# Mutating an antibody Fv against a Devosia ginsengisoli glyoxalase

The target was a glyoxalase from Devosia ginsengisoli, or possibly one domain of it. Its site comprised two helices and neighbouring loops and strands. All structures and outcomes here came from prediction rather than measurement, and real binding may differ.

Target sequence: MQTSSLYPLIQVGDVEATARFYETTLGFTRIFSSDWYVQLRAASEHPFEIALIDQDHDSIPEPARGPSRNVILSFYVEDAAAEYARLSDGALAIAQPLRDEVFGQRHFIAADPNGILLDIITPIEPDPEWLAANSA

Starting Fv: VH: QVQLVQSGAEVKKPGASVKVSCKASGYTYNINQINWVRQAPGQGLEWMGNINTQFGTTNYNEKFKNRVTMTRDTSTSTVYMELSSLRSEDTAVYYCARLYVYEFDYWGQGTLVTVSS VL: DIVMTQSPDSLAVSLGERATINCKSSQSLAAEYNNDNLLTWYQQKPGQPPKLLIYWASTRASGVPDRFSGSGSGTDFTLTISSLQAEDVAVYYCQNAKKRPFTFGGGTKVEIK

Predicted starting complex, target first:
């Protein structure tokens, strides 16, 4: 299957408020907007997109209607520590403070207004001892 | 819809503690931060701190950091604010409010705490 | 802490006339992206909790009449009631929504002249 585009479609309770969160907090821009659906593009040279849909909209098969759950959106960024310094003293919910992982991530985890996790990551060198233990 | 219902009025003596509850309903699928704001009689609004209802993480205004504790019970969708070492100037109406993105969009009815000897 | 300063402390306006409330912050409330301003206005009537009125400096909350408008950016903000109604008698508060502690202005009491 050859694909010309791919994006997660996230079911939310308030499309407009969620779209404005991604714009204001993470620098997304709107490509398309309606009262029940918004398409957003990340602040990237690449065409990375997400979309938001009213969780009760008729275009969703009835048994699948409801809020999206248990999703993590992962963002590789130049400087996760700088993003943490910028975002951690305001209204953004921080689920996990900035820390370095032995497996090679400097990151923090936030949450959007709907409970979708936002993992903001800068790659770092893995701990050598960990890497040795996990290299077959 | 979204509703925040607070516990009833309290009368306390100086040096005591008070624990105010705030029960949320109407949005069980969303992560929220519940903020506490107080208002002394005839005065303005003062932010005390907040708690994230999913993770239990808290942020306190430095003015209250050593006297305030915020907790939650996820099974009942209830948050609590406890203020210790009460003084007469702590007499106020205490509000809980839901933080939605950047605004407090729903407020509890308020809980009057009176501190008098 | 971001200090929020409202003026005037009280305001008497005839029915149908324009009411203007000013709010100044000690630091910029402009967000880094989209130049949104993270300032919120609340209305509080006697014996009631505050009610959300305007957020992001200029966006009316659901159910708020068109006569309420917010404007301004950076450190200077204005709430305008274009034609005062009897039910608009209240105290109005601005709030820093950008940075903890989320401080409020001192309030502006609006009365009928």
């Amino acid at each position: 299957m050859q694909t010309s585009s791919l994006y997660p479609l996230i079911q939310v309770g308030d499309v407009e408020a969620t779209a404005r969160f991604y714009e204001t907090t993470l620098g997304f821009t709107r490509i398309f907007s309606s009262d029940w659906y918004v398409q957003l593009r990340a602040a990237s040279e690449h065409p990375f997109e997400i979309a938001l849909i009213d969780q009760d909209h008729d275009s969703i098969p009835e048994p699948a209607r409801g809020p999206s759950r248990n999703v993590i959106l992962s963002f590789y960024v130049e400087d996760a520590a700088a993003e943490y310094a910028r975002l951690s003293d305001g209204a953004l919910a921080i689920a996990q403070p900035l820390r370095d992982e032995v497996f090679g991530q400097r990151h923090f985890i936030a949450a959007d207004p709907n409970g979708i996790l936002l993992d903001i990551i800068t790659p770092i060198e893995p701990d050598p001892e960990w890497l040795a233990a996990n290299s077959a | 819809q979204v509703q925040l219902v607070q516990s009833g009025a309290e009368v306390k003596k100086p040096g005591a503690s008070v624990k105010v509850s705030c029960k949320a309903s109407g949005y069980t699928y969303n992560i929220n931060q519940i903020n506490w704001v107080r208002q002394a009689p005839g005065q303005g609004l003062e932010w005390m701190g907040n708690i994230n209802t999913q993770f239990g993480t808290t942020n306190y205004n430095e003015k209250f950091k050593n006297r305030v504790t915020m907790t939650r019970d996820t099974s009942t969708s209830t948050v609590y604010m406890e203020l210790s070492s009460l003084r007469s100037e702590d007499t106020a109406v205490y509000y809980c409010a839901r933080l939605y993105v950047y605004e407090f969009d729903y407020w509890g009815q308020g809980t009057l705490v009176t501190v008098s000897s | 802490d971001i200090v929020m300063t409202q003026s005037p402390d009280s305001l008497a306006v005839s029915l149908g006339e324009r009411a203007t409330i000013n709010c100044k912050s000690s630091q910029s409330l402009a967000a880094e992206y989209n130049n949104d301003n993270l300032l919120t206005w609340y209305q509080q009537k006697p014996g009631q909790p505050p009610k959300l009125l305007i957020y992001w400096a200029s966006t009316r909350a659901s159910g708020v009449p068109d006569r309420f408008s917010g404007s301004g950016s950076g450190t200077d903000f204005t709430l305008t009631i274009s034609s005062l109604q009897a039910e608009d008698v209240a105290v109005y508060y601005c709030q820093n929504a950008k940075k903890r502690p989320f401080t409020f202005g001192g309030g502006t009491k609006v009365e009928i002249k």

Numbering runs sequentially along each chain. Binder residues are marked HC (heavy chain) or LC (light chain), and unmarked residues belong to the target.

## HC Y102→F + LC F102→G

This variant was inferior to the starting design by the score. HC Y102, in CDR-H3, had packed against T24 and A91 and hydrogen-bonded to T25. Phenylalanine kept the packing and reached F21, but lacked the bonding hydroxyl. Glycine in CDR-L3 gave up contact with G90 and A91. Either loss could have been responsible.

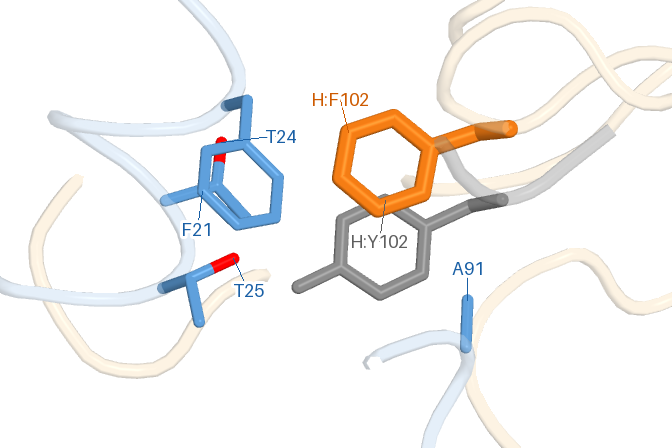
HC Y102→F beside F21, T24, T25 and A91, with the old side chain gray, the new one orange and target residues blue. Throughout, dashed lines are the polar contacts of just the one model drawn; the discussion ignores those that don't recur across predictions.

## HC N30→D + HC T57→I + LC R100→K

These mutations left the score about level and were not kept. Lysine reproduced the hydrogen bonds of LC R100 to the S88–G90 backbone, suggesting that either long, basic side chain suited this loop. HC I57 gained packing on I94 and A95, while HC D30 stayed peripheral and HC Y100 lost A17.

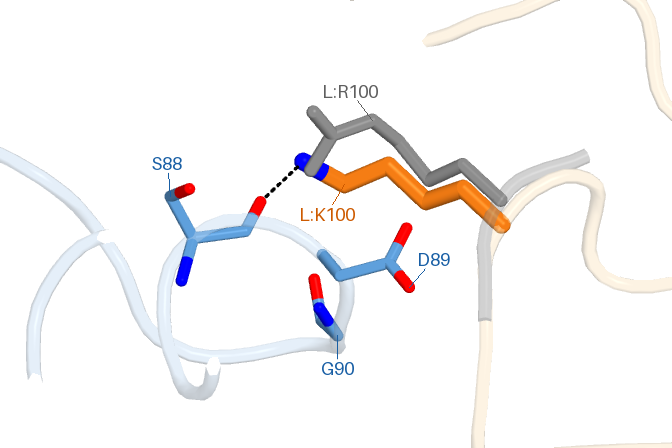
LC R100→K beside S88, D89 and G90.

## HC F55→V + LC F102→H

The pair was expected to hurt greatly. HC F55, in CDR-H2, had rested on A95, and LC F102 on G90 and A91. The variant could not be placed reliably on the target, so its contacts were unknown. Shrinking one ring and making the other polar may have removed needed nonpolar cover.

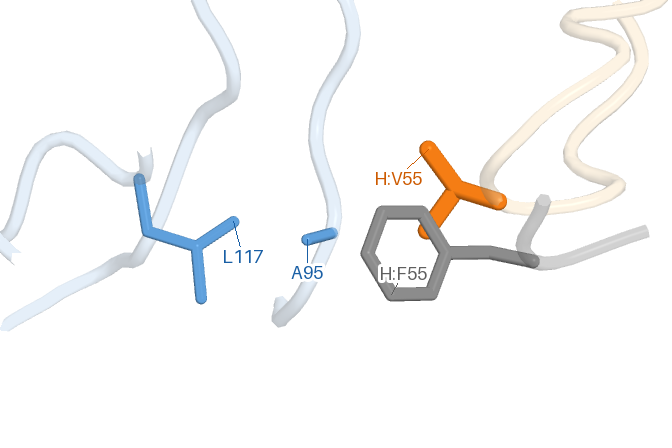
HC F55→V with A95 and L117.

## HC N30→Q + HC Y102→W + LC E32→S

By the score this variant matched the starting design, which was retained. HC W102 packed on F21 and T24 without bonding to T25, hinting that a large ring could do without that bond. LC S32, in CDR-L1, replaced a salt bridge to R86 with a hydrogen bond. HC Q30 only grazed the target.

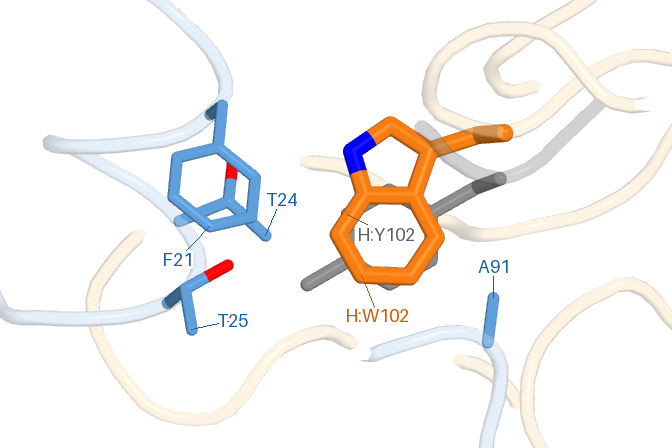
HC Y102→W among F21, T24, T25 and A91.

## HC Y29→D + LC E32→L

This variant was superior by the score and became the best design so far. LC L32 packed on R86 without the former salt bridge, plausibly because arginine's long aliphatic stem accommodates nonpolar neighbours. HC D29, in CDR-H1, gave up the tyrosine's contact with P67. The contacts did not explain the gain.

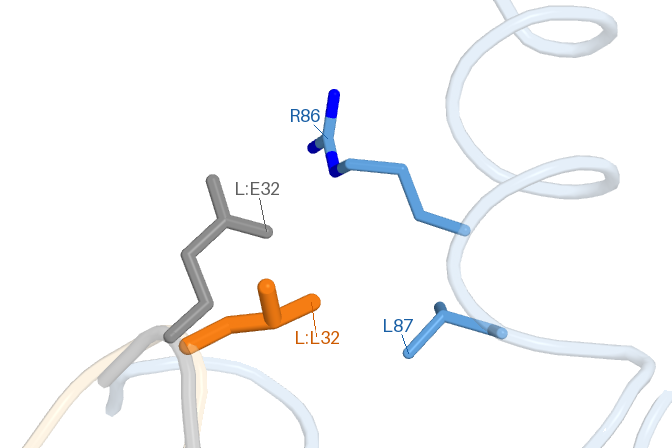
LC E32→L next to R86 and L87.

## HC Y102→R + LC Y33→R + LC L38→V

Together these were expected to hurt severely. LC Y33 had lain across T25, L26 and G27 and hydrogen-bonded to E83 and R86. Neither arginine made more than glancing contact, LC V38 made no lasting one, and LC D36 lost its salt bridge to R20. Flexible, charged side chains probably fitted the helical surface less well than flat rings.

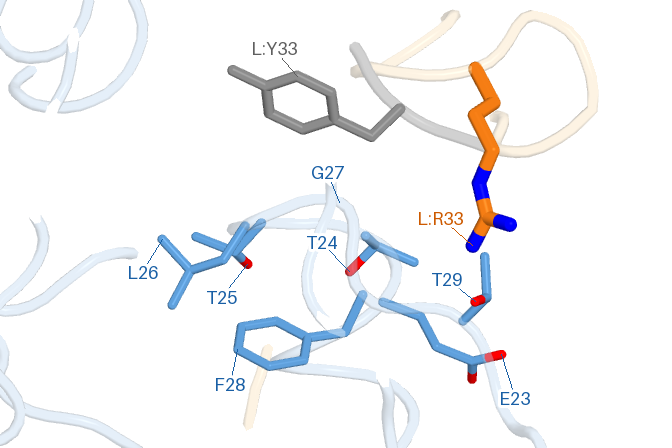
LC Y33→R along the target stretch from E23 to T29.

## HC N30→S + HC L99→V

The variant proved inferior by the score. HC position 30 had no stable contact before or after. The shorter HC V99, in CDR-H3, no longer reached A91, and HC Q33 lost its packing on A93. Poorer coverage of that target loop was a possible cause.

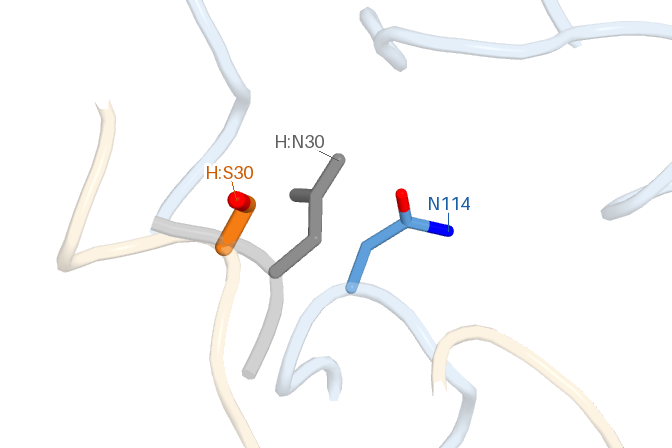
HC N30→S shown with N114.

## HC Y102→G + LC F102→E

This combination was far inferior by the score, and no dependable binding arrangement emerged. Both original rings had touched A91. Deleting one and substituting a carboxylate for the other presumably left that nonpolar patch without a suitable partner.

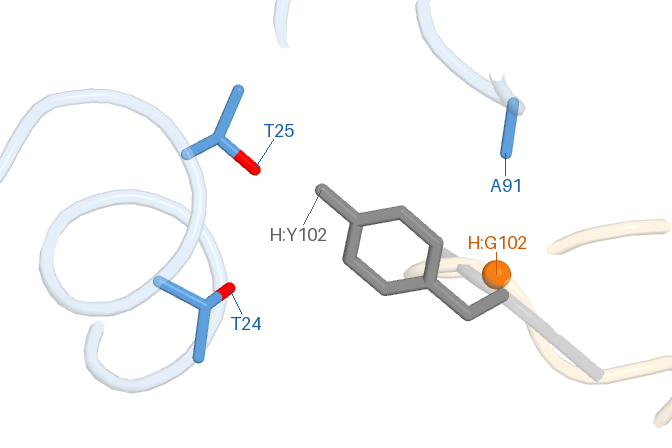
HC Y102→G with T24, T25 and A91.

## HC Q33→F + HC L99→E + LC T59→D

These mutations were expected to make little difference and were set aside. LC D59, in CDR-L2, formed a salt bridge with R20, which threonine had only brushed. HC F33 kept contact with A93 but lost glutamine's hydrogen bond to the A91 backbone, and HC E99 scarcely reached A91. Gains and losses may have cancelled.

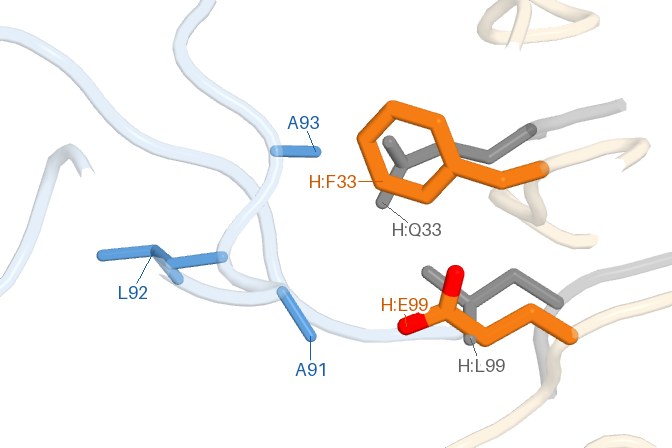
HC Q33→F and HC L99→E beside A91, L92 and A93.

## HC D29→G + HC Y102→T + LC A97→S

This set was expected to hurt. Threonine retained none of the contacts of HC Y102 with T24, T25 and A91, probably because its hydroxyl sat on too short a side chain. HC L99 also lost A91. The other two positions had made little or no contact and gained none.

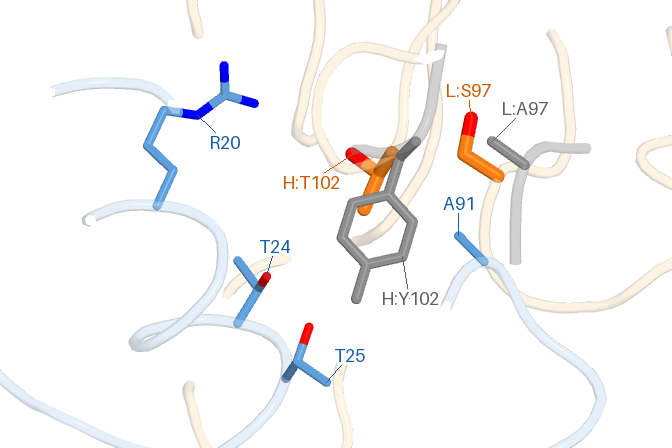
HC Y102→T and LC A97→S with R20, T24, T25 and A91.

## HC I31→V + HC N52→A + LC T59→D

Superior by the score, this variant became the best design so far. HC V31, in CDR-H1, packed on G115, where isoleucine had by then lost steady contact, while HC A52 gave up a marginal contact with A93. LC D59 again paired with R20, and HC D29 now formed a salt bridge with R69. Charge pairing may have contributed, although LC T59→D had brought no net gain in its earlier combination.

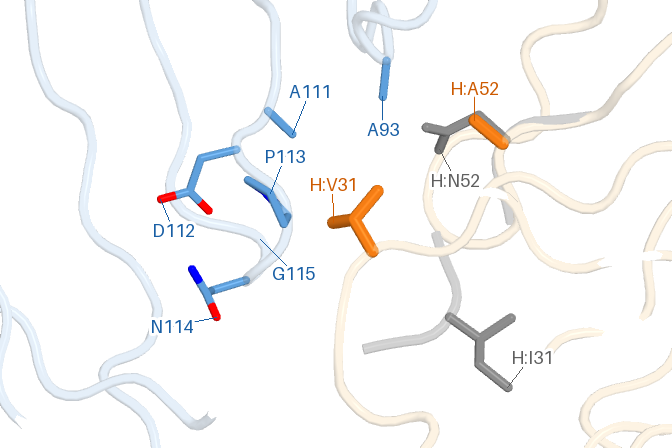
HC I31→V and HC N52→A with A93 and A111–G115, the old binder superimposed on the new pose.

## HC N30→V + HC Q33→F

The score was essentially unchanged, and neither mutation was adopted. HC F33 exchanged the backbone hydrogen bond for packing along A91, L92 and A93. HC V30 lost the contact that asparagine now made with N114, and LC Y33 slipped from T25 and G27, perhaps offsetting any benefit.

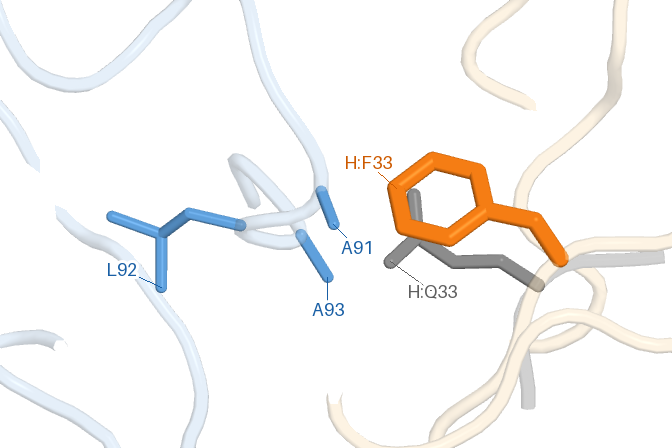
HC Q33→F against A91, L92 and A93.

## HC Q33→F + HC E103→V + LC L32→Y

These three were expected to help, and were carried forward. HC F33 again covered A91–A93, and LC Y32 took over leucine's packing on R86. HC position 103, in CDR-H3, had no steady contact in either form, and the salt bridge from HC D29 to R69 disappeared. Since HC Q33→F had appeared in two level variants, the gain may have depended on its companions.

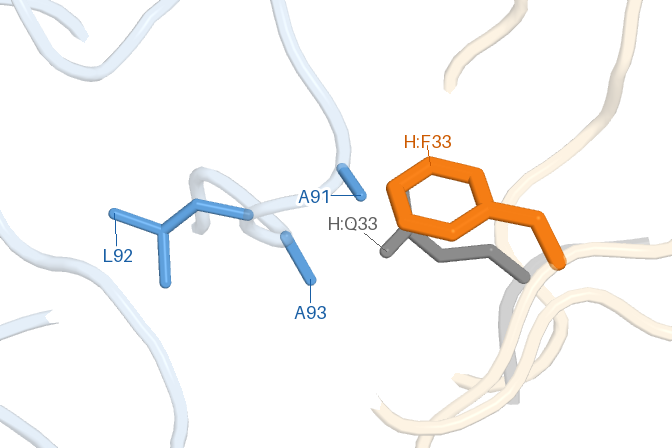
HC Q33→F alongside the A91–A93 loop segment.

## HC V31→Y + LC N34→L + LC R100→T

The result was greatly inferior by the score. HC V31 had packed on A111 and P113 and bonded to the P113 backbone, whereas the bulkier tyrosine lay on P113–G115 without that bond. LC L34 lost asparagine's hydrogen bond to the E23 backbone, and LC T100 lost those to S88 and G90. HC Y102 also left T24 and T25, suggesting a broader shift in fit.

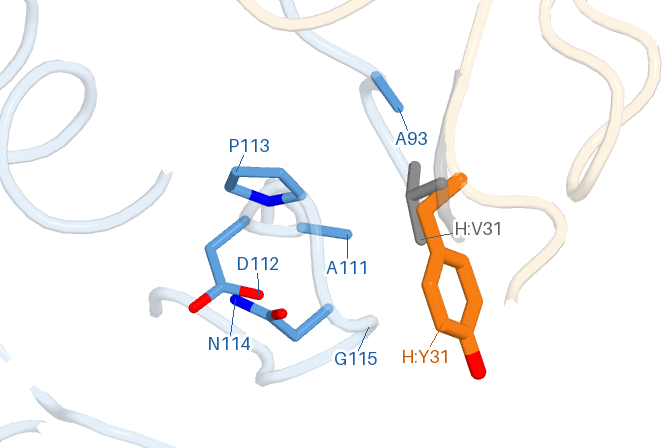
HC V31→Y with A93 and A111–G115.

## HC L99→F + HC Y102→D + LC Y32→F

A large loss was expected from this variant. HC F99 and LC F32 preserved packing on A91 and R86, respectively. HC D102 hydrogen-bonded to T24 but lost the tyrosine's packing and its bond to T25, making it the likeliest cause, though it was not tested alone.

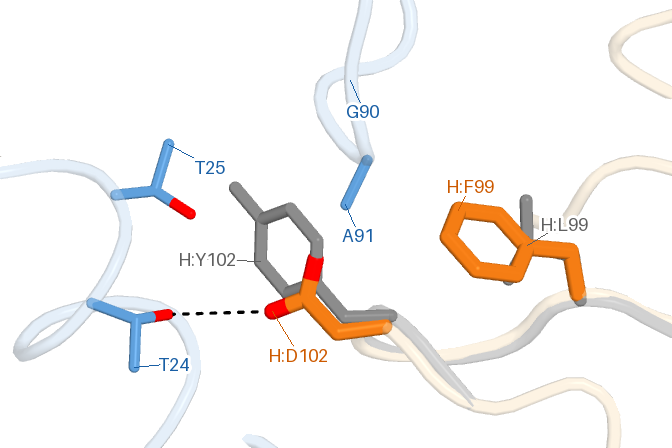
HC Y102→D and HC L99→F near T24, T25, G90 and A91.

## The final design and the target's preferences

The best design overall came from HC Q33→F + HC E103→V + LC L32→Y, and also carried HC Y29→D + HC I31→V + HC N52→A + LC T59→D. It was far superior to the start by the score, with a confidently predicted interface.

Final Fv: VH: QVQLVQSGAEVKKPGASVKVSCKASGYTDNVNFINWVRQAPGQGLEWMGNIATQFGTTNYNEKFKNRVTMTRDTSTSTVYMELSSLRSEDTAVYYCARLYVYVFDYWGQGTLVTVSS VL: DIVMTQSPDSLAVSLGERATINCKSSQSLAAYYNNDNLLTWYQQKPGQPPKLLIYWASDRASGVPDRFSGSGSGTDFTLTISSLQAEDVAVYYCQNAKKRPFTFGGGTKVEIK

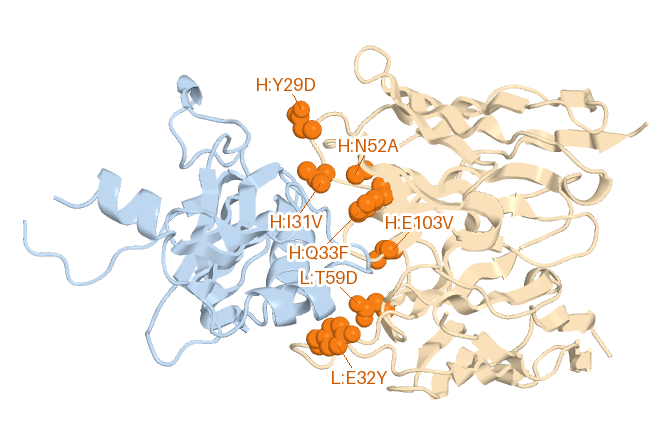
The final complex, with the target pale blue, the binder pale orange and side chains differing from the start as orange spheres.

Because mutations always came in groups, individual preferences remained inferences. The predictions favored a large aromatic at HC 102, between T24 and A91, and phenylalanine at LC 102, over G90 and A91. HC L99, HC F33 and HC F55 extended the nonpolar cover along the A91–A95 loop, while compact HC V31, together with HC Y100 and HC V101, lay against P113.

Around this core, the predictions favored LC Y33 between the helices, leucine or tyrosine at LC 32 against R86, and aspartate at LC 59 opposite R20. They also favored keeping backbone hydrogen bonds, through asparagine at LC 34 to E23 and arginine or lysine at LC 100 to S88–G90. They argued against small or charged residues at HC 102, against replacing LC F102 or LC Y33, and, more tentatively, against shrinking HC 55 or enlarging HC 31.